# Designing a minibinder for HlyU

The target is the bacterial transcriptional activator HlyU: MPYLKGAPMNLQEMEKNSAKAVVLLKAMANERRLQILCMLLDNELSVGELSSRLELSQSALSQHLAWLRRDGLVNTRKEAQTVFYTLSSTEVKAMIELLHRLYCQANQ

The starting binder is: LREPYEELLNAMVFIAAVFKDEKLRENSFKVIELLEKLYEKAEKEGNKKRQEKALFGMLGFAAYLADQYEIEKAKENQ

Structure prediction before any mutation:
């Protein structure tokens, strides 16, 4: 178990990090949430922009975005009356980049 | 590919470490170690296709681990 020995981490931190990892992996397994996360790769997008690209109603999209925000996978920024979304962290970006590379570039 | 590999490896380790079923935990770490060795070998050889294949395998096992995590949490609540 090389990573347990190389990283001094208490049990409470491990439980917190495991929960975060599961949340990300489950979101990536949901087709609509994965599509949203991929569109936010290197982009900051509003609900309207995401709705247009995904061909989803804004109400259906907002439900997915609320899940992603509650799970800490996206951040929001308000500008006037528009809310913009971005990926929340470098580790989220790294995982989405991996999936994009393996599934999108390998096929085309 | 080093950064997504390390993030994925850490995710698998964190999940496996908190399994309460000892056999599940031990077997999970054995598979994680095998996947780590496959990726590290492919990286050392400069073989990008095999690196990606190893990462694909790691993603699949990570999904399995996430499912087992949810099963264990359901048992704790029941």
């Amino acid at each position: 178990m090389p990573y347990l020995k190389g990283a001094p981490m208490n049990l409470q931190e491990m439980e917190k990090n495991s929960a975060k990892a599961v949340v990300l992996l489950k979101a990536m397994a949901n087709e609509r949430r994965l599509q949203i996360l991929c569109m936010l790769l290197d982009n900051e997008l509003s609900v309207g922009e995401l709705s247009s690209r995904l061909e989803l109603s804004q109400s259906a999209l907002s439900q997915h975005l609320a899940w992603l925000r509650r799970d800490g996978l996206v951040n929001t920024r308000k500008e006037a009356q528009t809310v913009f979304y971005t990926l929340s962290s470098t580790e989220v970006k790294a995982m989405i980049e991996l999936l994009h590379r393996l599934y999108c570039q390998a096929n085309q | 590919l080093r950064e997504p590999y390390e993030e994925l490896l850490n995710a698998m380790v964190f999940i496996a470490a908190v399994f309460k079923d000892e056999k599940l935990r031990e077997n999970s770490f054995k598979v994680i170690e095998l996947l780590e060795k496959l990726y590290e070998k492919a990286e050392k050889e400069g073989n990008k296709k095999r690196q990606e294949k190893a990462l694909f395998g790691m993603l699949g096992f990570a999904a399995y681990l996430a499912d087992q995590y949810e099963i264990e949490k359901a048992k704790e609540n029941q």

Every structure and binding outcome here is computed rather than measured.

1. The binder's Glu7 rests against target Glu91, and its Phe56 against target Tyr103. Should we worry that E7I with F56M might wreck binding? No, predicted binding improves greatly, and this mutant becomes the current lead. Both positions keep their partners, while Ile7 adds target Met95 and Met56 adds target Leu102. Removing a negative charge beside Glu91 and extending nonpolar contact could both help, but neither replacement can be credited alone.

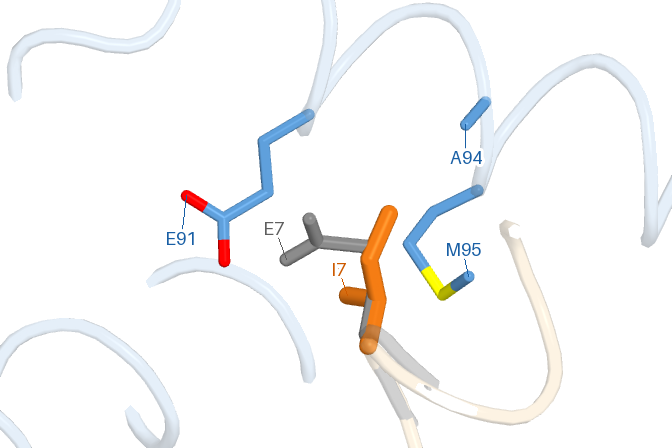
E7I with target Glu91, Ala94 and Met95, showing the old side chain in gray, the new in orange and target residues in blue. The close-ups each come from a single predicted structure, whose polar contacts are dashed; only those that persist from model to model count as bonds in the text.

2. Binder Leu8 touches target Met95, and binder Ile15 meets target Ser18, Ala21 and Val22. Should L8F with I15Q go into an affinity-maturation round? No, predicted binding is far worse, so the current lead stays. No reliable bound arrangement emerges. The ring may crowd its site, or polar glutamine may suit a largely nonpolar patch poorly.

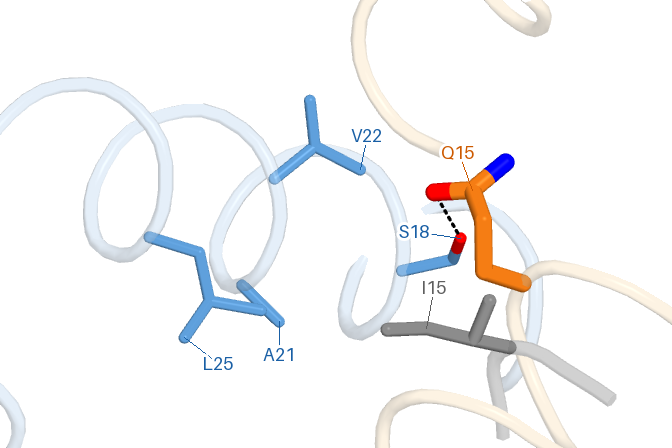
I15Q with target Ser18, Ala21, Val22 and Leu25.

3. Glu36, on the binder's second helix, only grazes target Pro2. Does E36R make binding tighter, looser or the same? About the same, by prediction, and it is not kept. Arginine lies against target Tyr3, and binder Phe29 gains target Met1, but these contacts with the terminal loop apparently add little.

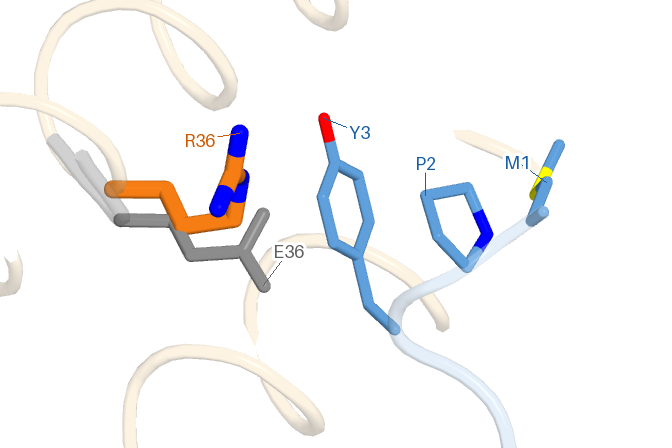
E36R with target Met1, Pro2 and Tyr3.

4. How would you characterise E36D, which shortens the same side chain near target Pro2? Neutral: modelled binding hardly changes, and the current lead stands. Aspartate just brushes target Tyr3. Since either charge is tolerated, this position probably contributes little.

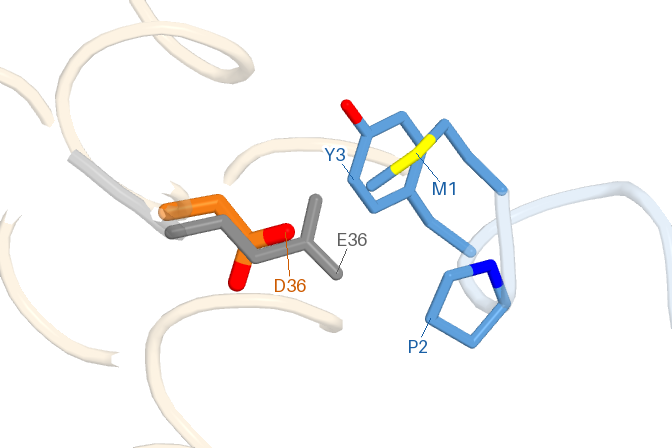
E36D with target Met1, Pro2 and Tyr3.

5. Binder Ile7 contacts target Glu91 and Met95, while binder Tyr39 has no consistent target partner. Is I7T with Y39F a neutral change? No, it is predicted to be very detrimental and is dropped. Thr7 keeps both partners and Phe39 still has none; binder Val13 loses target Leu4, and binder Phe29 gains target Met1. Smaller, more polar threonine may cover Met95 less well, though Y39F could also matter.

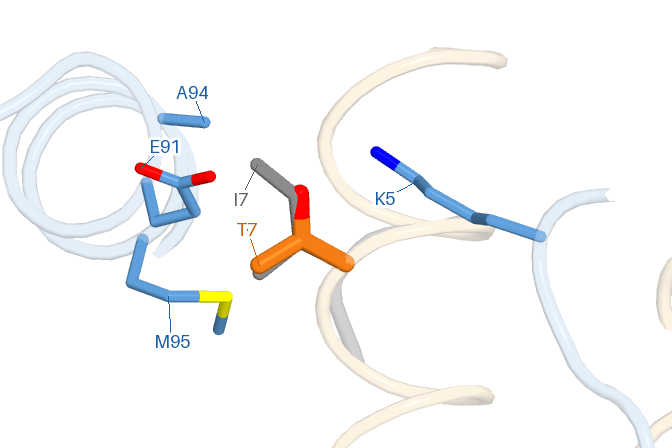
I7T with target Lys5, Glu91, Ala94 and Met95.

6. Binder Asn10 skims target Tyr3, and binder Tyr69 leans on target Val22. If the binder carried N10L and Y69L, would binding strengthen? No, it is expected to weaken sharply, so neither is kept. The mutant cannot be placed on the target with confidence. Losing the broad ring over Val22 is one possible cause.

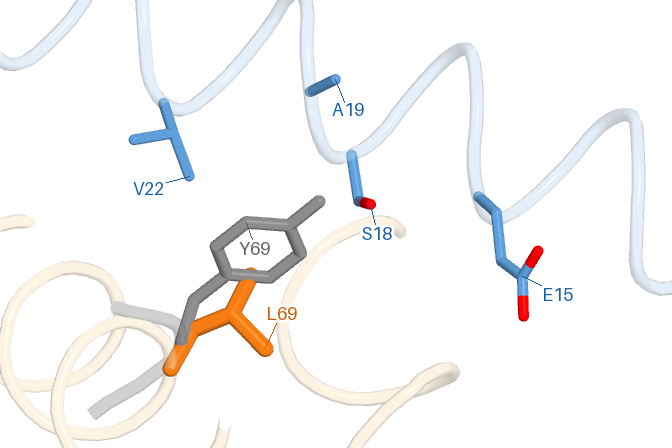
Y69L with target Glu15, Ser18, Ala19 and Val22.

7. Binder Phe14 reaches target Leu4, Met9, Asn17 and Ser18. Should we fear for binding with F14N? No, the prediction is about the same, and the current lead stays. Asn14 touches only target Asn17, and binder Val13 loses target Leu4. The ring's contacts seem more dispensable than they look.

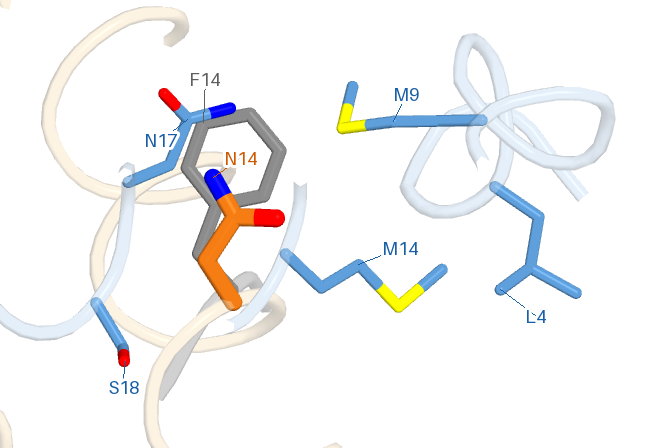
F14N with target Leu4, Met9, Met14, Asn17 and Ser18.

8. Ala63, on the binder's third helix, makes no lasting target contact. Does A63F belong in an affinity-maturation round? Yes, it boosts predicted binding and joins the current lead. Phe63 reaches target Leu25, Met28 and Ala29, although binder Leu59 loses target Leu98. The ring probably covers a hydrophobic patch that alanine is too short to reach.

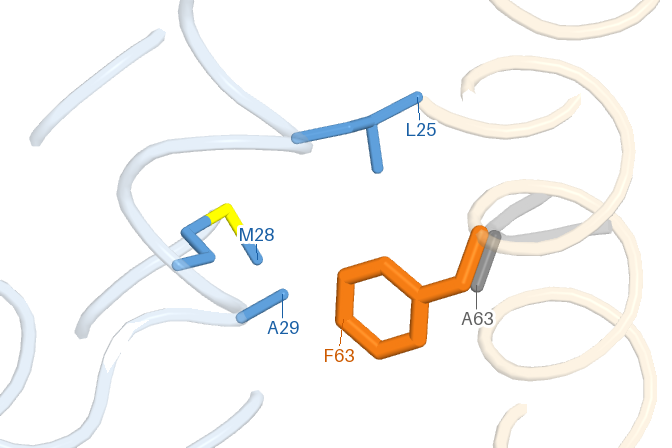
A63F with target Leu25, Met28 and Ala29.

9. Binder Pro4 sits on target Leu98, and binder Phe14 now meets target Met9, Met14, Asn17 and Ser18. What is your verdict on P4H with F14M: tighter, looser or the same? Looser, by prediction, so both are dropped. His4 adds target Ala94, while the new methionine keeps only Asn17. Binder Tyr69 gains target Ala19, and binder Ile7 loses target Glu91. Because position 14 tolerates asparagine, P4H is the likelier cause, though it is not tested alone.

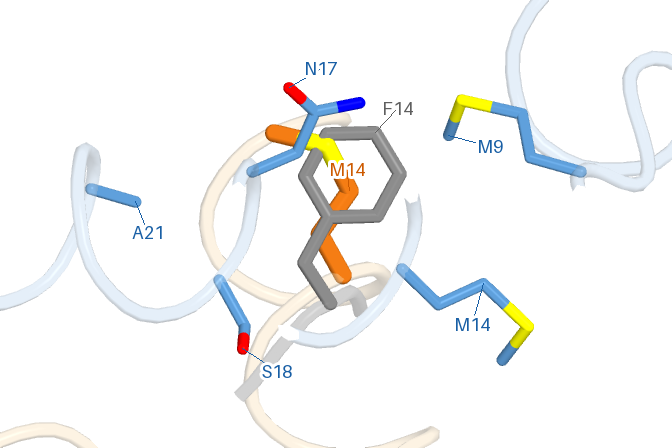
F14M with target Met9, Met14, Asn17, Ser18 and Ala21.

10. Ile15, on the binder's first helix, lies against target Ser18, Ala21 and Val22. What effect does I15W have? A very unfavourable one: computed binding suffers badly, and isoleucine stays. There is no trustworthy bound structure to inspect, but tryptophan is plausibly too bulky to fit against this target helix.

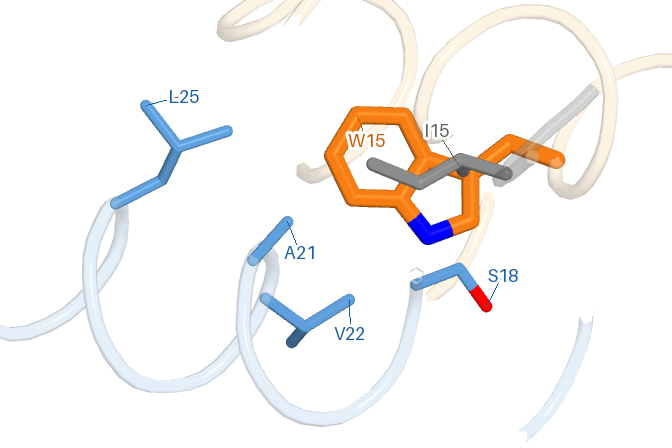
I15W with target Ser18, Ala21, Val22 and Leu25.

11. Binder Ile7 touches target Glu91 and Met95, while binder Ala11 scarcely reaches target Ala21. Is I7E with A11F neutral for binding? No, the pair is predicted to be detrimental and is set aside. Phe11 engages target Ala21, Leu24 and Met95, but Glu7 only grazes target Glu91, Ala94 and Met95. Target Arg101 loses both a salt bridge with binder Glu52 and a like-charge encounter with binder Lys48. Returning an acid beside Glu91 may outweigh anything the ring offers.

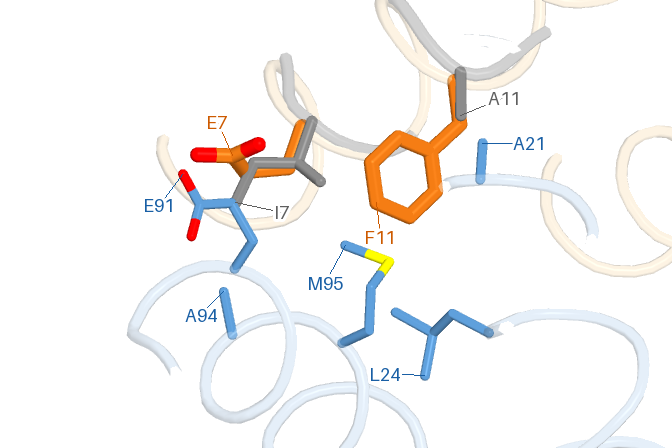
I7E and A11F with target Ala21, Leu24, Glu91, Ala94 and Met95.

12. Binder Pro4 contacts target Leu98; binder Glu70 touches target Val22 and forms a salt bridge with target Lys26. Would P4L with E70Q strengthen binding? No, modelled binding weakens greatly, and the current lead stands. The complex is too uncertain to read. Losing the charge pair or altering the start of the binder's first helix could be responsible.

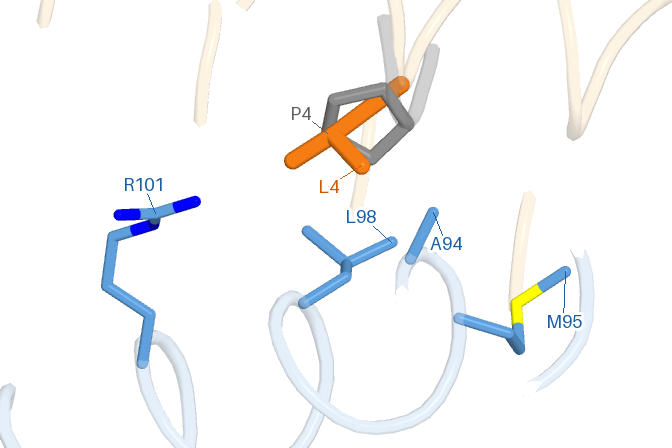
P4L with target Ala94, Met95, Leu98 and Arg101.

13. Binder Ala11 makes only glancing contact with target Ala21. Is A11M cause for worry? No, it is predicted to enhance binding, and this mutant becomes the current lead. Met11 settles against target Ala21, Leu24, Leu25 and Met95. Binder Leu59 regains target Leu98, and binder Lys48 no longer sits close to the like-charged target Arg101. Flexible, nonpolar methionine likely fills a space between target helices.

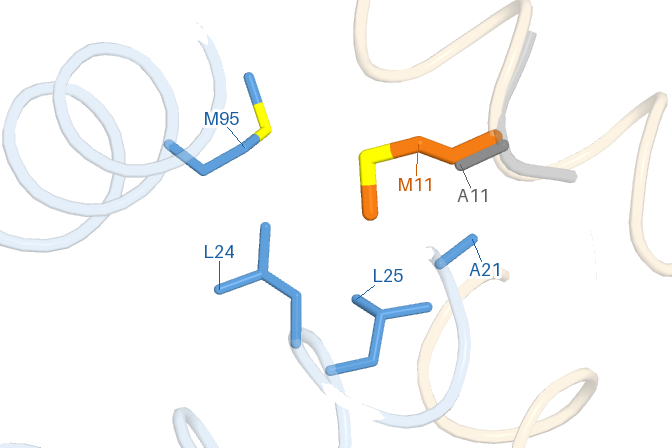
A11M with target Ala21, Leu24, Leu25 and Met95.

14. Binder Ile7 and Leu8 both touch target Met95, with Ile7 also meeting target Glu91. Should I7V with L8R advance to affinity maturation? No, the pair severely undermines predicted binding and is discarded. No dependable binding position is found. Burying arginine's charge near Met95 is a plausible cause, though the shorter valine may contribute.

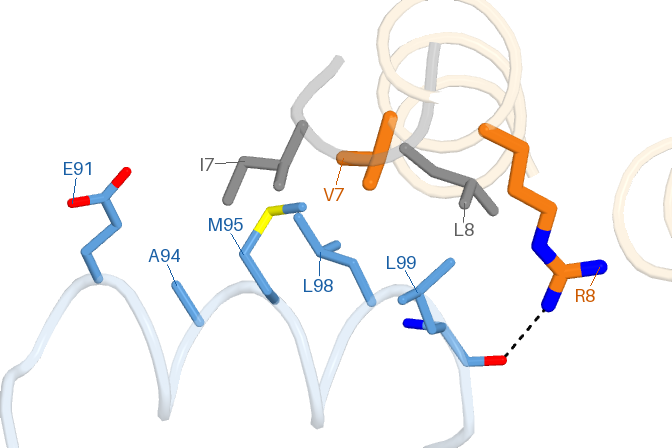
I7V and L8R with target Glu91, Ala94, Met95, Leu98 and Leu99.

15. Binder Phe14 still contacts target Met9, Met14, Asn17 and Ser18. Is binding tighter, looser or the same with F14D? Much the same, as computed, so phenylalanine stays. Asp14 keeps only Asn17, while binder Ile15 loses target Ser18 and binder Val18 loses target Glu15. Even a charge is tolerated, suggesting that this region carries little of the load.

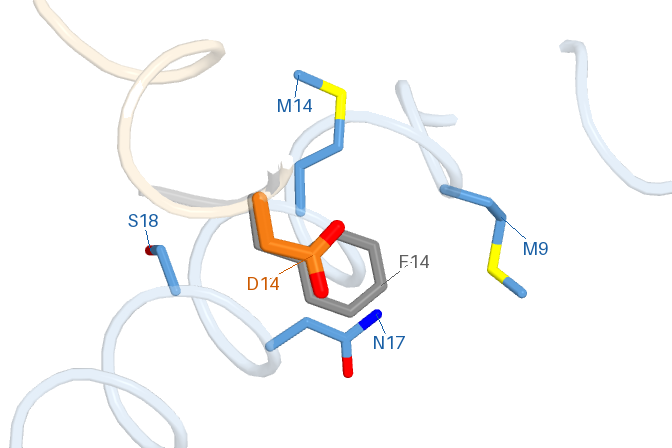
F14D with target Met9, Met14, Asn17 and Ser18.

16. Binder Met11 meets target Ala21, Leu24, Leu25 and Met95, and binder Ala62 also touches Leu25. How does M11Y with A62V affect binding? Unfavourably, by prediction, and neither is kept. Tyr11 hydrogen-bonds to target Glu91 but gives up Leu24 and Met95, while Val62 stays on Leu25. Binder Val13 trades target Leu4 for Tyr3, and binder Leu59 gains target Leu99. The hydrogen bond may not repay the lost nonpolar contact, or valine may suit the helix poorly.

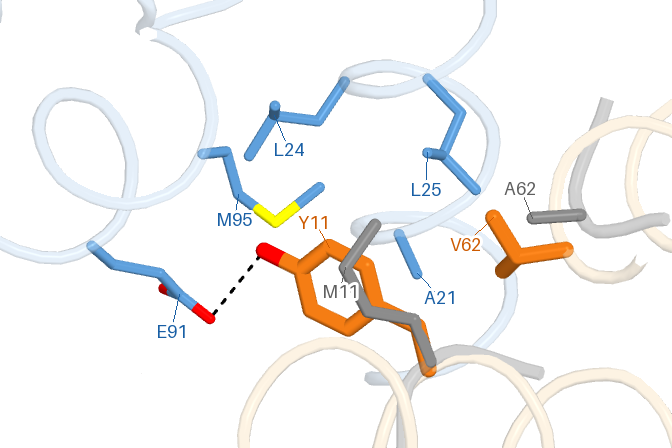
M11Y and A62V with target Ala21, Leu24, Leu25, Glu91 and Met95.

17. Binder Ala66 rests on target Val22 and Leu25. Is A66F a neutral replacement? No, it worsens predicted binding, and alanine stays. Phe66 adds target Lys26, but binder Asp67 loses its salt bridge to that lysine, and binder Glu70 loses Val22. Where alanine already reaches the target, a ring probably displaces its neighbours.

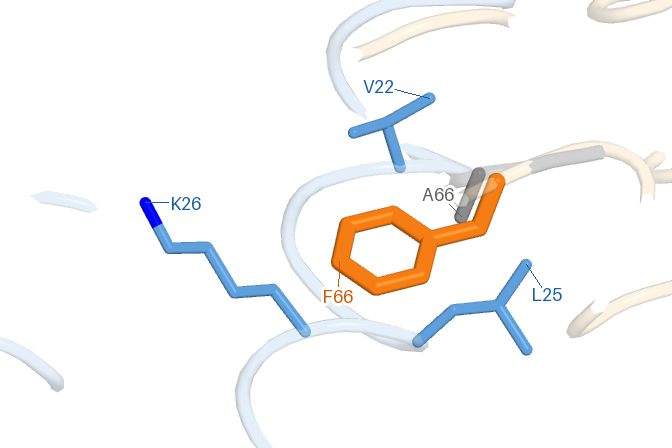
A66F with target Val22, Leu25 and Lys26.

The best design overall is mutant 13, which carries E7I, A11M, F56M and A63F and is predicted to bind far better than the starting binder: LREPYEILLNMMVFIAAVFKDEKLRENSFKVIELLEKLYEKAEKEGNKKRQEKALMGMLGFAFYLADQYEIEKAKENQ

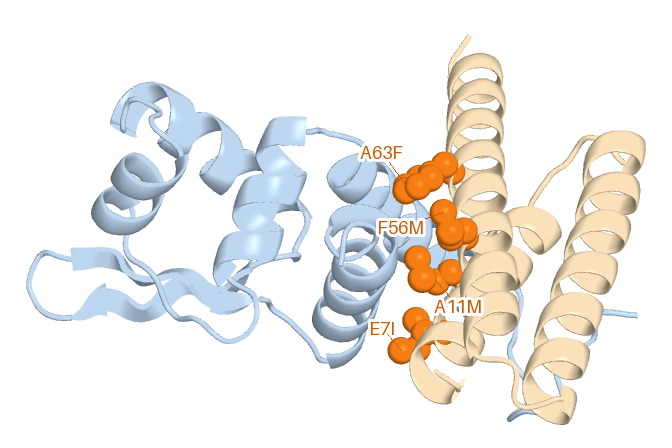
The final complex, with the target in pale blue, the binder in pale orange and side chains that differ from the start as orange spheres.

What, then, does HlyU want from a binder? The predictions favor nonpolar coverage of its helical surface from Ala21 to Ala29 and around Met95. The clearest evidence is for flexible methionine at binder position 11 and aromatic phenylalanine at 63, each replacing an alanine that makes little contact. Binder Ile7 and Met56 are favored as a pair, the latter reaching target Leu102 and Tyr103. Around this core, binder Glu52 and Asp67 form modelled salt bridges with target Arg101 and Lys26, respectively.

The predictions also favor keeping a medium-sized nonpolar side chain at binder position 15 and a small one at 66, avoiding large rings at both. Keeping binder Pro4, Leu8, Tyr69 and Glu70, and avoiding polar residues at position 7, looks prudent, though that evidence comes from paired replacements. Binder positions 14 and 36 tolerate changes in size and charge without gain. Added bulk is favored where it reaches uncovered hydrophobic surface, and disfavored where the helices already meet closely.